Interviewer: What stands out at this site on the Smr domain-containing protein from an Acidobacteriota bacterium?

Designer: An arginine in a target loop, surrounded by side chains from both chains of our antibody Fv. All structures and binding changes here are computed, not measured.

Interviewer: The target sequence is: MKAAPAVGDRVRVQDLSTPGTVSSLLDDDHLQVEVGRLRMRVRKDEVRVLGSASVPPAFSKSRVSGKVEVSGDTVDAPAEINVIGSTAEEACEQVDKFLDQAYLAGRARLRIIHGHGKGILRTSLHEMFTSHPHVEKFYSAPPNEGGAGATIVELKV

The starting Fv, numbered sequentially along each chain, is: VH: EVQLVESGGGLVQPDGSLRLSCAVSGYSVLDDYIHNWIRQTPGKGLEWVASVLSPRVTAYNPSVKGRITISRDGSKNTFYLQMNSLRAEDTAVYYCAKDGRVSPSAGLDVWGQGTLVTVSS VL: DIQLTQSPSSLSASVGDRVTITCRASKSLIKNGKNALNWYQQKPGRAPKLLIYAASSLQSGVPSRFSGSGSGTDFTLTISSLQPEDFATYYCQQSLNEPLTFGQGTKVEIK

Predicted complex (target, then binder):
Amino acid sequence: MKAAPAVGDRVRVQDLSTPGTVSSLLDDDHLQVEVGRLRMRVRKDEVRVLGSASVPPAFSKSRVSGKVEVSGDTVDAPAEINVIGSTAEEACEQVDKFLDQAYLAGRARLRIIHGHGKGILRTSLHEMFTSHPHVEKFYSAPPNEGGAGATIVELKV
Amino acid sequence: EVQLVESGGGLVQPDGSLRLSCAVSGYSVLDDYIHNWIRQTPGKGLEWVASVLSPRVTAYNPSVKGRITISRDGSKNTFYLQMNSLRAEDTAVYYCAKDGRVSPSAGLDVWGQGTLVTVSS
Amino acid sequence: DIQLTQSPSSLSASVGDRVTITCRASKSLIKNGKNALNWYQQKPGRAPKLLIYAASSLQSGVPSRFSGSGSGTDFTLTISSLQPEDFATYYCQQSLNEPLTFGQGTKVEIK
Repeated sequence: MKAAPAVGDRVRVQDLSTPGTVSSLLDDDHLQVEVGRLRMRVRKDEVRVLGSASVPPAFSKSRVSGKVEVSGDTVDAPAEINVIGSTAEEACEQVDKFLDQAYLAGRARLRIIHGHGKGILRTSLHEMFTSHPHVEKFYSAPPNEGGAGATIVELKV
Repeated sequence: EVQLVESGGGLVQPDGSLRLSCAVSGYSVLDDYIHNWIRQTPGKGLEWVASVLSPRVTAYNPSVKGRITISRDGSKNTFYLQMNSLRAEDTAVYYCAKDGRVSPSAGLDVWGQGTLVTVSS
Repeated sequence: DIQLTQSPSSLSASVGDRVTITCRASKSLIKNGKNALNWYQQKPGRAPKLLIYAASSLQSGVPSRFSGSGSGTDFTLTISSLQPEDFATYYCQQSLNEPLTFGQGTKVEIK
């Protein structure tokens, strides 16, 4: 049994490699899904929920394999790497390797801790993420996950 | 090297049809990038025409909806703009371009050099 | 549709000058904490070239004298020390909502 998709859920649409986010519930059987800046209308039975990227995971209790398991609390924190104190070159090398290993391990959401400083690490890392083959999107962490001192990277799954 | 090259422009009669091609090299047209057509007129500037991520994920400028179809062909590593019922206002230089990432905050990071479409009255 | 209004429409400047171009959007361009606003440079007979994305992120290969700032509805492209190769037309563009729209352009000419 699949969990019912809700607004804000990350979903995989059948026959589409790029995951999307449910933007609205159109009717009993249809959703609007945003994929990047584009939108599509899909049936609810064409999607598989990957996770609630914008909603705390505590309400999503154990699901059958093949459904997104929502885990984002401190015990099941997303994989992370801390590169504070590294040069921009060292940080990019370490994070690139980390992204590849996390991708192979099937992790969808990573946290890159780079610090606030003068923004040199953040700028260098964001440049790399922009062109990285495994990165779907990245954004500054929520305040409770490091804010501007960390970047969340979502990988293509 | 990533490269986009347009072809298929030319002179066409009003109400005619034309198919533009954008040949992609350096990556697969089926990779997760949004592919776009942008047109430019000397006095009107830049206008977005259409975008495609996949056959089911497309968008069109309302000014051309119903007359224009964007598509892609993995076997030829190319995406297309099919234009029907052409009008004088469709006269422009047409560029193909791709988004840097599938994200609202990405820009169009690679452009072709453009192909001219002229719709004569 | 989201309208983008650039100011000025044209300007004349000398090599070494600081140049500032503004772009005003008819509605906020913030989505998920990021601004969906990009800047392009276009020289005659050539395609636009991306300079700045997400309002302030410098595109790879673009000289650091280019910078973007602003948020919401008001954005600025700055060239800190104008070079001979910077004489061109500059466009802002929003990618928040379809149709994607561009500003009318700002032509930067040699004085």

How is that arginine held?

Designer: It is target R37. Heavy D99 and light E98 form salt bridges with it, heavy N36 and S51 add hydrogen bonds, and heavy I34 and light L100 lie against it.

Interviewer: Take heavy I34R+S103N. I34 rests against target R37 and L38, while S103 grazes G36. Is this a weaker binder?

Designer: Yes, far weaker by prediction, with no reliable binding mode. A positive charge beside target R37 may be repelled, though the two mutations aren't separated.

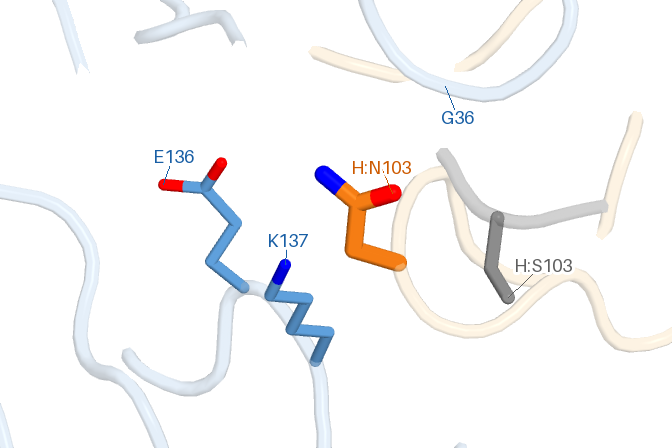
Heavy S103N near target G36, E136 and K137, with the old side chain gray, the new one orange and target residues blue. Throughout, dashed lines are the polar contacts of just the one model drawn; the description keeps to bonds found in a majority of the models.

Interviewer: Heavy S51N+V102G changes a hydrogen-bond partner of target R37 and a contact with target V35. Is affinity enhanced?

Designer: No, predicted affinity falls steeply, and the complex is too uncertain to read. Asparagine may crowd the arginine, and glycine gives up a hydrophobic side chain.

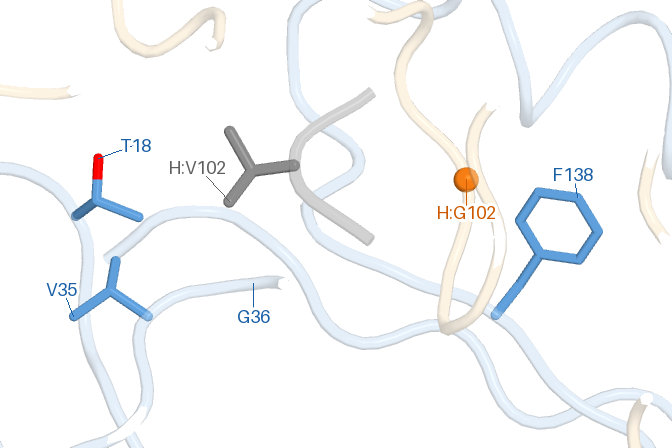
Heavy V102G with target T18, V35, G36 and F138.

Interviewer: Next is heavy D31G+D32E with light K31S. D31 has no lasting contact, D32 hydrogen-bonds to target S17 and T18, and K31 pairs with target E34 near R39. Would dropping it mean missing a better binder?

Designer: Yes, it is predicted to bind better and becomes the template. The Fv repositions, and heavy E32 keeps those bonds while reaching the backbone of S17 and T18 and lying against L16 and S17. Heavy G31 and light S31 make no lasting contact. Glutamate's reach may help, as may removing a positive charge near target R39.

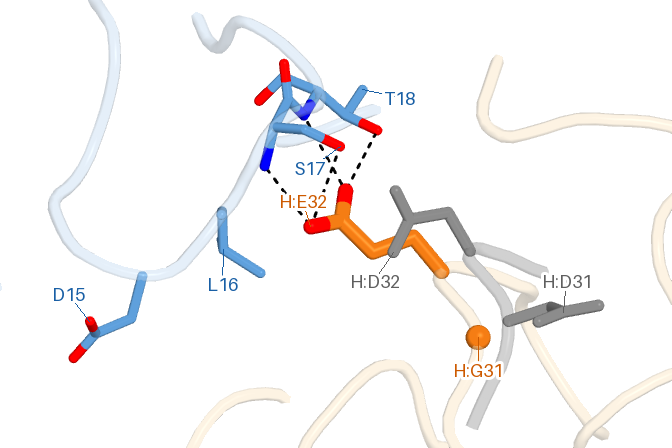
Heavy D31G+D32E beside target D15, L16, S17 and T18.

Interviewer: In heavy V57A with light N97G, V57 touches target L38 and M40, and N97 has no regular partner. Does binding weaken?

Designer: It strengthens in the model, so both mutations carry forward. Heavy A57 keeps only L38, light G97 stays uninvolved, and light E98 loses its salt bridge to R37. The contacts don't explain the gain.

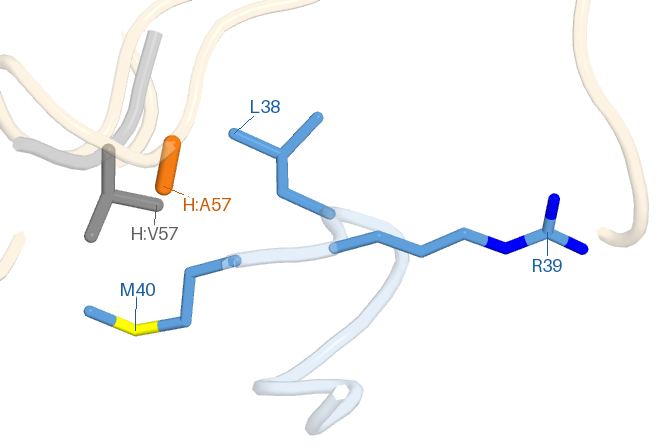
Heavy V57A with target L38, R39 and M40.

Interviewer: Consider heavy D99W with light K34S+E98W. D99 pairs with target R37, K34 meets A108 and the L155 backbone, and E98 brushes R37 and L38. Does it beat the template?

Designer: No, it is predicted to be much worse, without a dependable placement. Replacing the acids around target R37 with bulky rings plausibly costs both charge pairing and room.

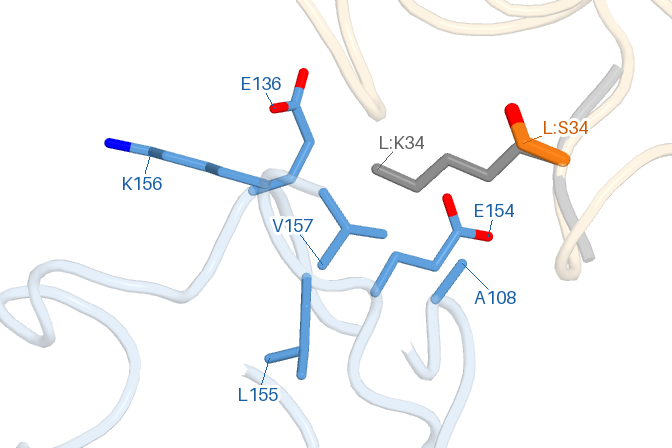
Light K34S among target A108, E136 and E154 through V157.

Interviewer: What about heavy I34Y+L53G with light Y53W? I34 lies against target R37 and L38, L53 against V35, and Y53 hydrogen-bonds to E136. Can I drop it?

Designer: Yes, computed binding declines sharply, and no convincing complex emerges. Crowding at the target loop, a lost hydrophobic contact or a lost hydroxyl could each contribute.

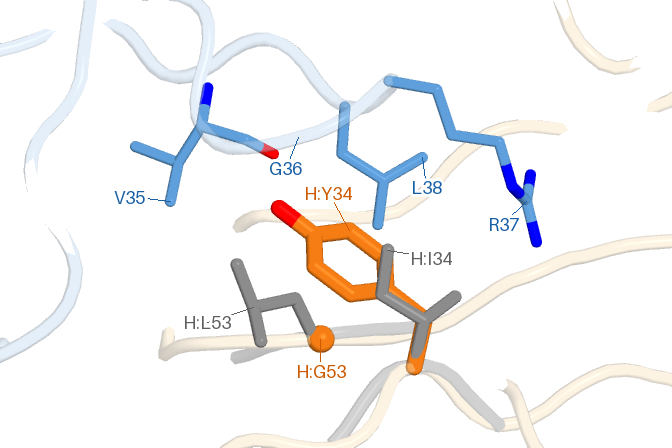
Heavy I34Y+L53G beside target V35, G36, R37 and L38.

Interviewer: Heavy L53I with light S95A alters that V35 contact and a serine skimming target R37. Is it weaker?

Designer: Much weaker, the model predicts. The Fv moves, heavy I53 meets L38 instead, and light A95 still skims R37. Heavy V102 loses target T18 and V35, and new contacts at target L104 apparently don't compensate. Isoleucine's earlier branching may fit poorly here.

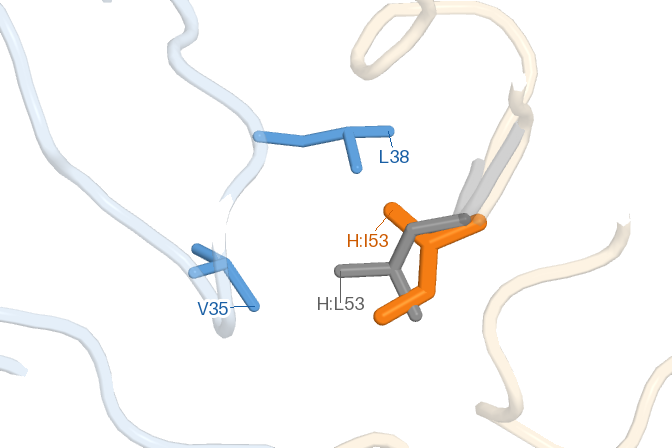
Heavy L53I with target V35 and L38.

Interviewer: In heavy R56Y+D99E, R56 touches target M40 and pairs with E46, while D99 pairs with R37. Any gain in affinity?

Designer: No, it is predicted to diminish. Y56 only grazes target R39, M40 and R41. E99 keeps its salt bridge and light E98 regains one, but the Fv shifts and heavy P104 leaves target G36. Charge pairing at R37 seems insufficient by itself.

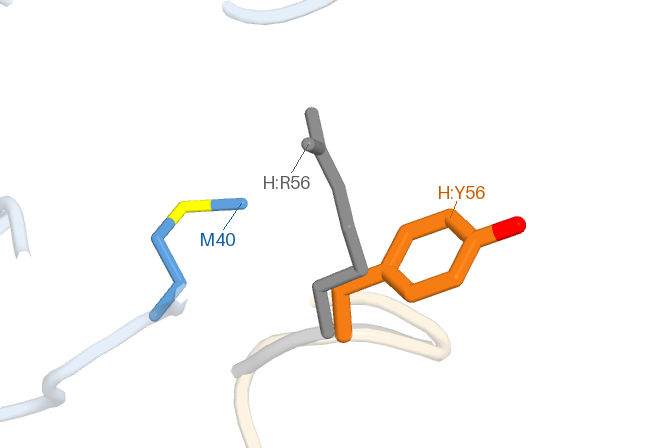
Heavy R56Y beside target M40.

Interviewer: Now heavy S51N with light G33S+S56H. S51 bonds to target R37 and touches L38, G33 brushes A108, and S56 hydrogen-bonds to K137. Would I miss anything by skipping it?

Designer: No, predicted binding is far poorer. Heavy N51 hardly reaches R37 or L38, and both new light residues lack lasting contacts. The complex rearranges, separating heavy I34 and N36 from R37. Both designs containing S51N suffer, suggesting little room there, though neither isolates it.

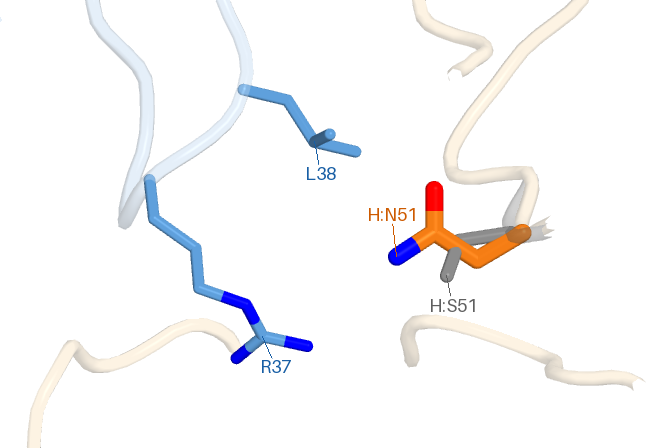
Heavy S51N with target R37 and L38.

Interviewer: Take heavy R56E+V102T with light K34L. R56 meets target M40 and E46, V102 meets T18 and V35, and K34 meets A108 and the L155 backbone. Does binding suffer?

Designer: It is predicted to be about equivalent, so the template stays. Heavy E56 loses the salt bridge, while T102, shaped like valine, keeps both contacts. With the Fv repositioned, light L34 nestles against target I81, Q94, K97 and F98. Either that offsets the loss or the bridge matters little.

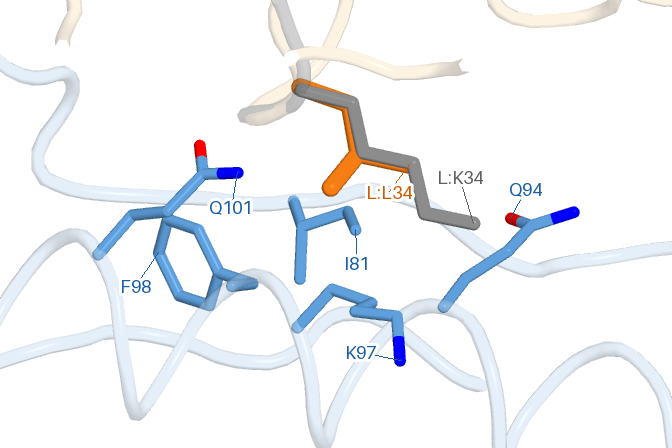
Light K34L among target I81, Q94, K97, F98 and Q101.

Interviewer: In heavy V52L+R101H, V52 just reaches target L38, and R101 forms a salt bridge with E136. Is affinity improved?

Designer: No, greatly reduced in the prediction. L52 remains marginal, H101 has no regular partner, and heavy V102 comes off target T18 and V35 as the Fv moves. Histidine, shorter and mostly neutral, probably cannot replace arginine's link to E136.

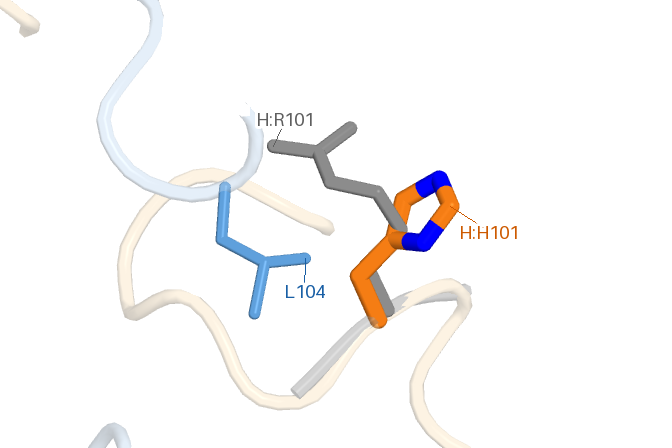
Heavy R101H with target L104.

Interviewer: Light N32Y+G33Q changes residues that skim target A108, with N32 also near G106. Is it worth keeping?

Designer: No, modelled binding declines. Neither replacement finds a lasting contact, and the shifted Fv loses heavy S103's bond to the target V157 backbone. Larger residues may disturb this light-chain loop, but the contacts say little.

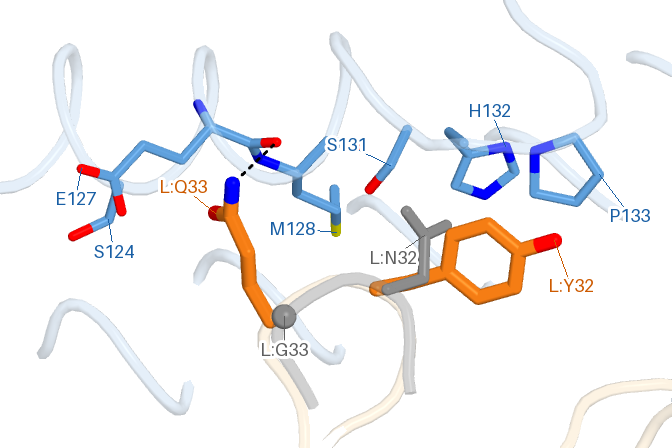
Light N32Y+G33Q near target S124, E127, M128, S131, H132 and P133.

Interviewer: With heavy I34F+N36Y+S105I, I34 touches target R37 and L38, N36 hydrogen-bonds to R37, and S105 grazes V157. Is this weaker?

Designer: Yes, predicted to be far weaker, with no trustworthy arrangement. The aromatic rings likely overfill the space around R37. Every larger replacement for heavy I34 fares badly, though always alongside other mutations.

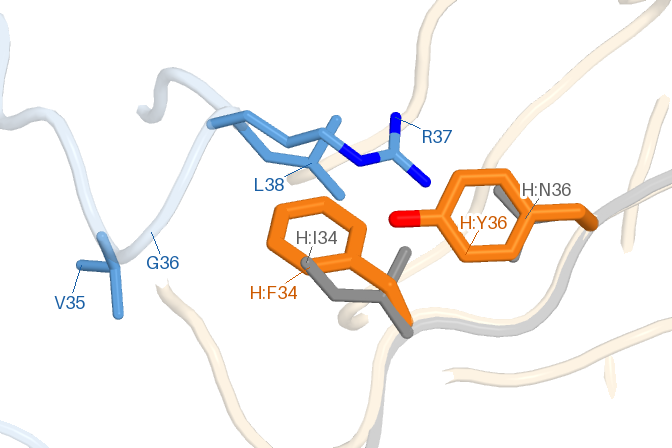
Heavy I34F+N36Y beside target V35, G36, R37 and L38.

Interviewer: Heavy T58I with light P99Q changes residues with no lasting target contact. Is affinity enhanced over the template?

Designer: Yes, predicted affinity rises, and this becomes the template. Heavy I58 only brushes target R39, light Q99 makes no regular contact, and heavy S103 loses its V157 bond. But light E98 now hydrogen-bonds to R37 through its backbone and lies against L38. Removing the neighbouring proline may free that backbone to approach.

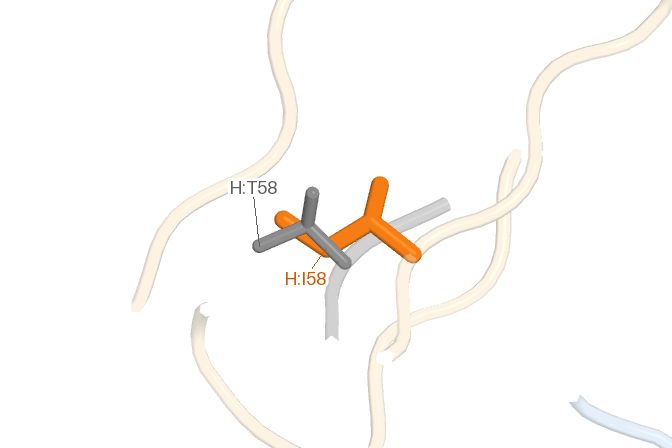
Heavy T58I, with no target residue close enough to be drawn.

Interviewer: Which design is best overall?

Designer: That one, carrying heavy D31G+D32E+V57A+T58I and light K31S+N97G+P99Q. It is predicted to bind far better than the start, with moderate confidence in the interface.

Its sequence is: VH: EVQLVESGGGLVQPDGSLRLSCAVSGYSVLGEYIHNWIRQTPGKGLEWVASVLSPRAIAYNPSVKGRITISRDGSKNTFYLQMNSLRAEDTAVYYCAKDGRVSPSAGLDVWGQGTLVTVSS VL: DIQLTQSPSSLSASVGDRVTITCRASKSLISNGKNALNWYQQKPGRAPKLLIYAASSLQSGVPSRFSGSGSGTDFTLTISSLQPEDFATYYCQQSLGEQLTFGQGTKVEIK

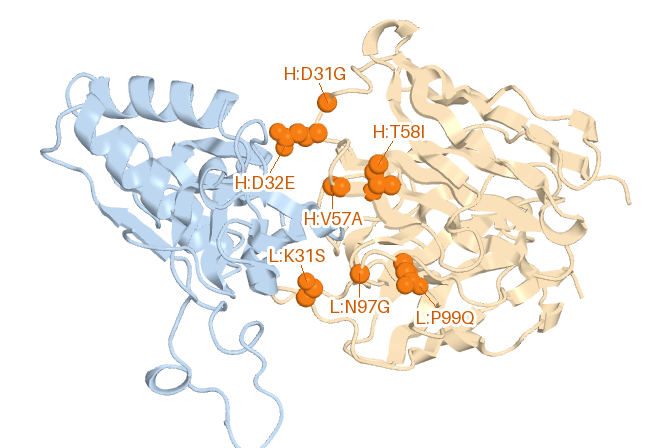
The final complex, with the target pale blue, the binder pale orange and side chains that differ from the start as orange spheres.

Interviewer: So what does this target want from a binder?

Designer: The predictions favor a close fit around target R37: an acid at heavy D99, compact hydrogen-bonding side chains at heavy N36 and S51, aliphatic ones at heavy I34 and light L100, and the backbone of light E98 alongside. Target V35 suits leucine at heavy 53 and a valine-shaped residue at heavy 102. Further out, they favor heavy E32 reaching target S17 and T18, and heavy R101 pairing with E136, while heavy R56's salt bridge looks replaceable. They disfavor aromatic bulk or positive charge beside R37, and stripping away the V35 contacts. Since mutations come in groups, each single-position preference remains an inference.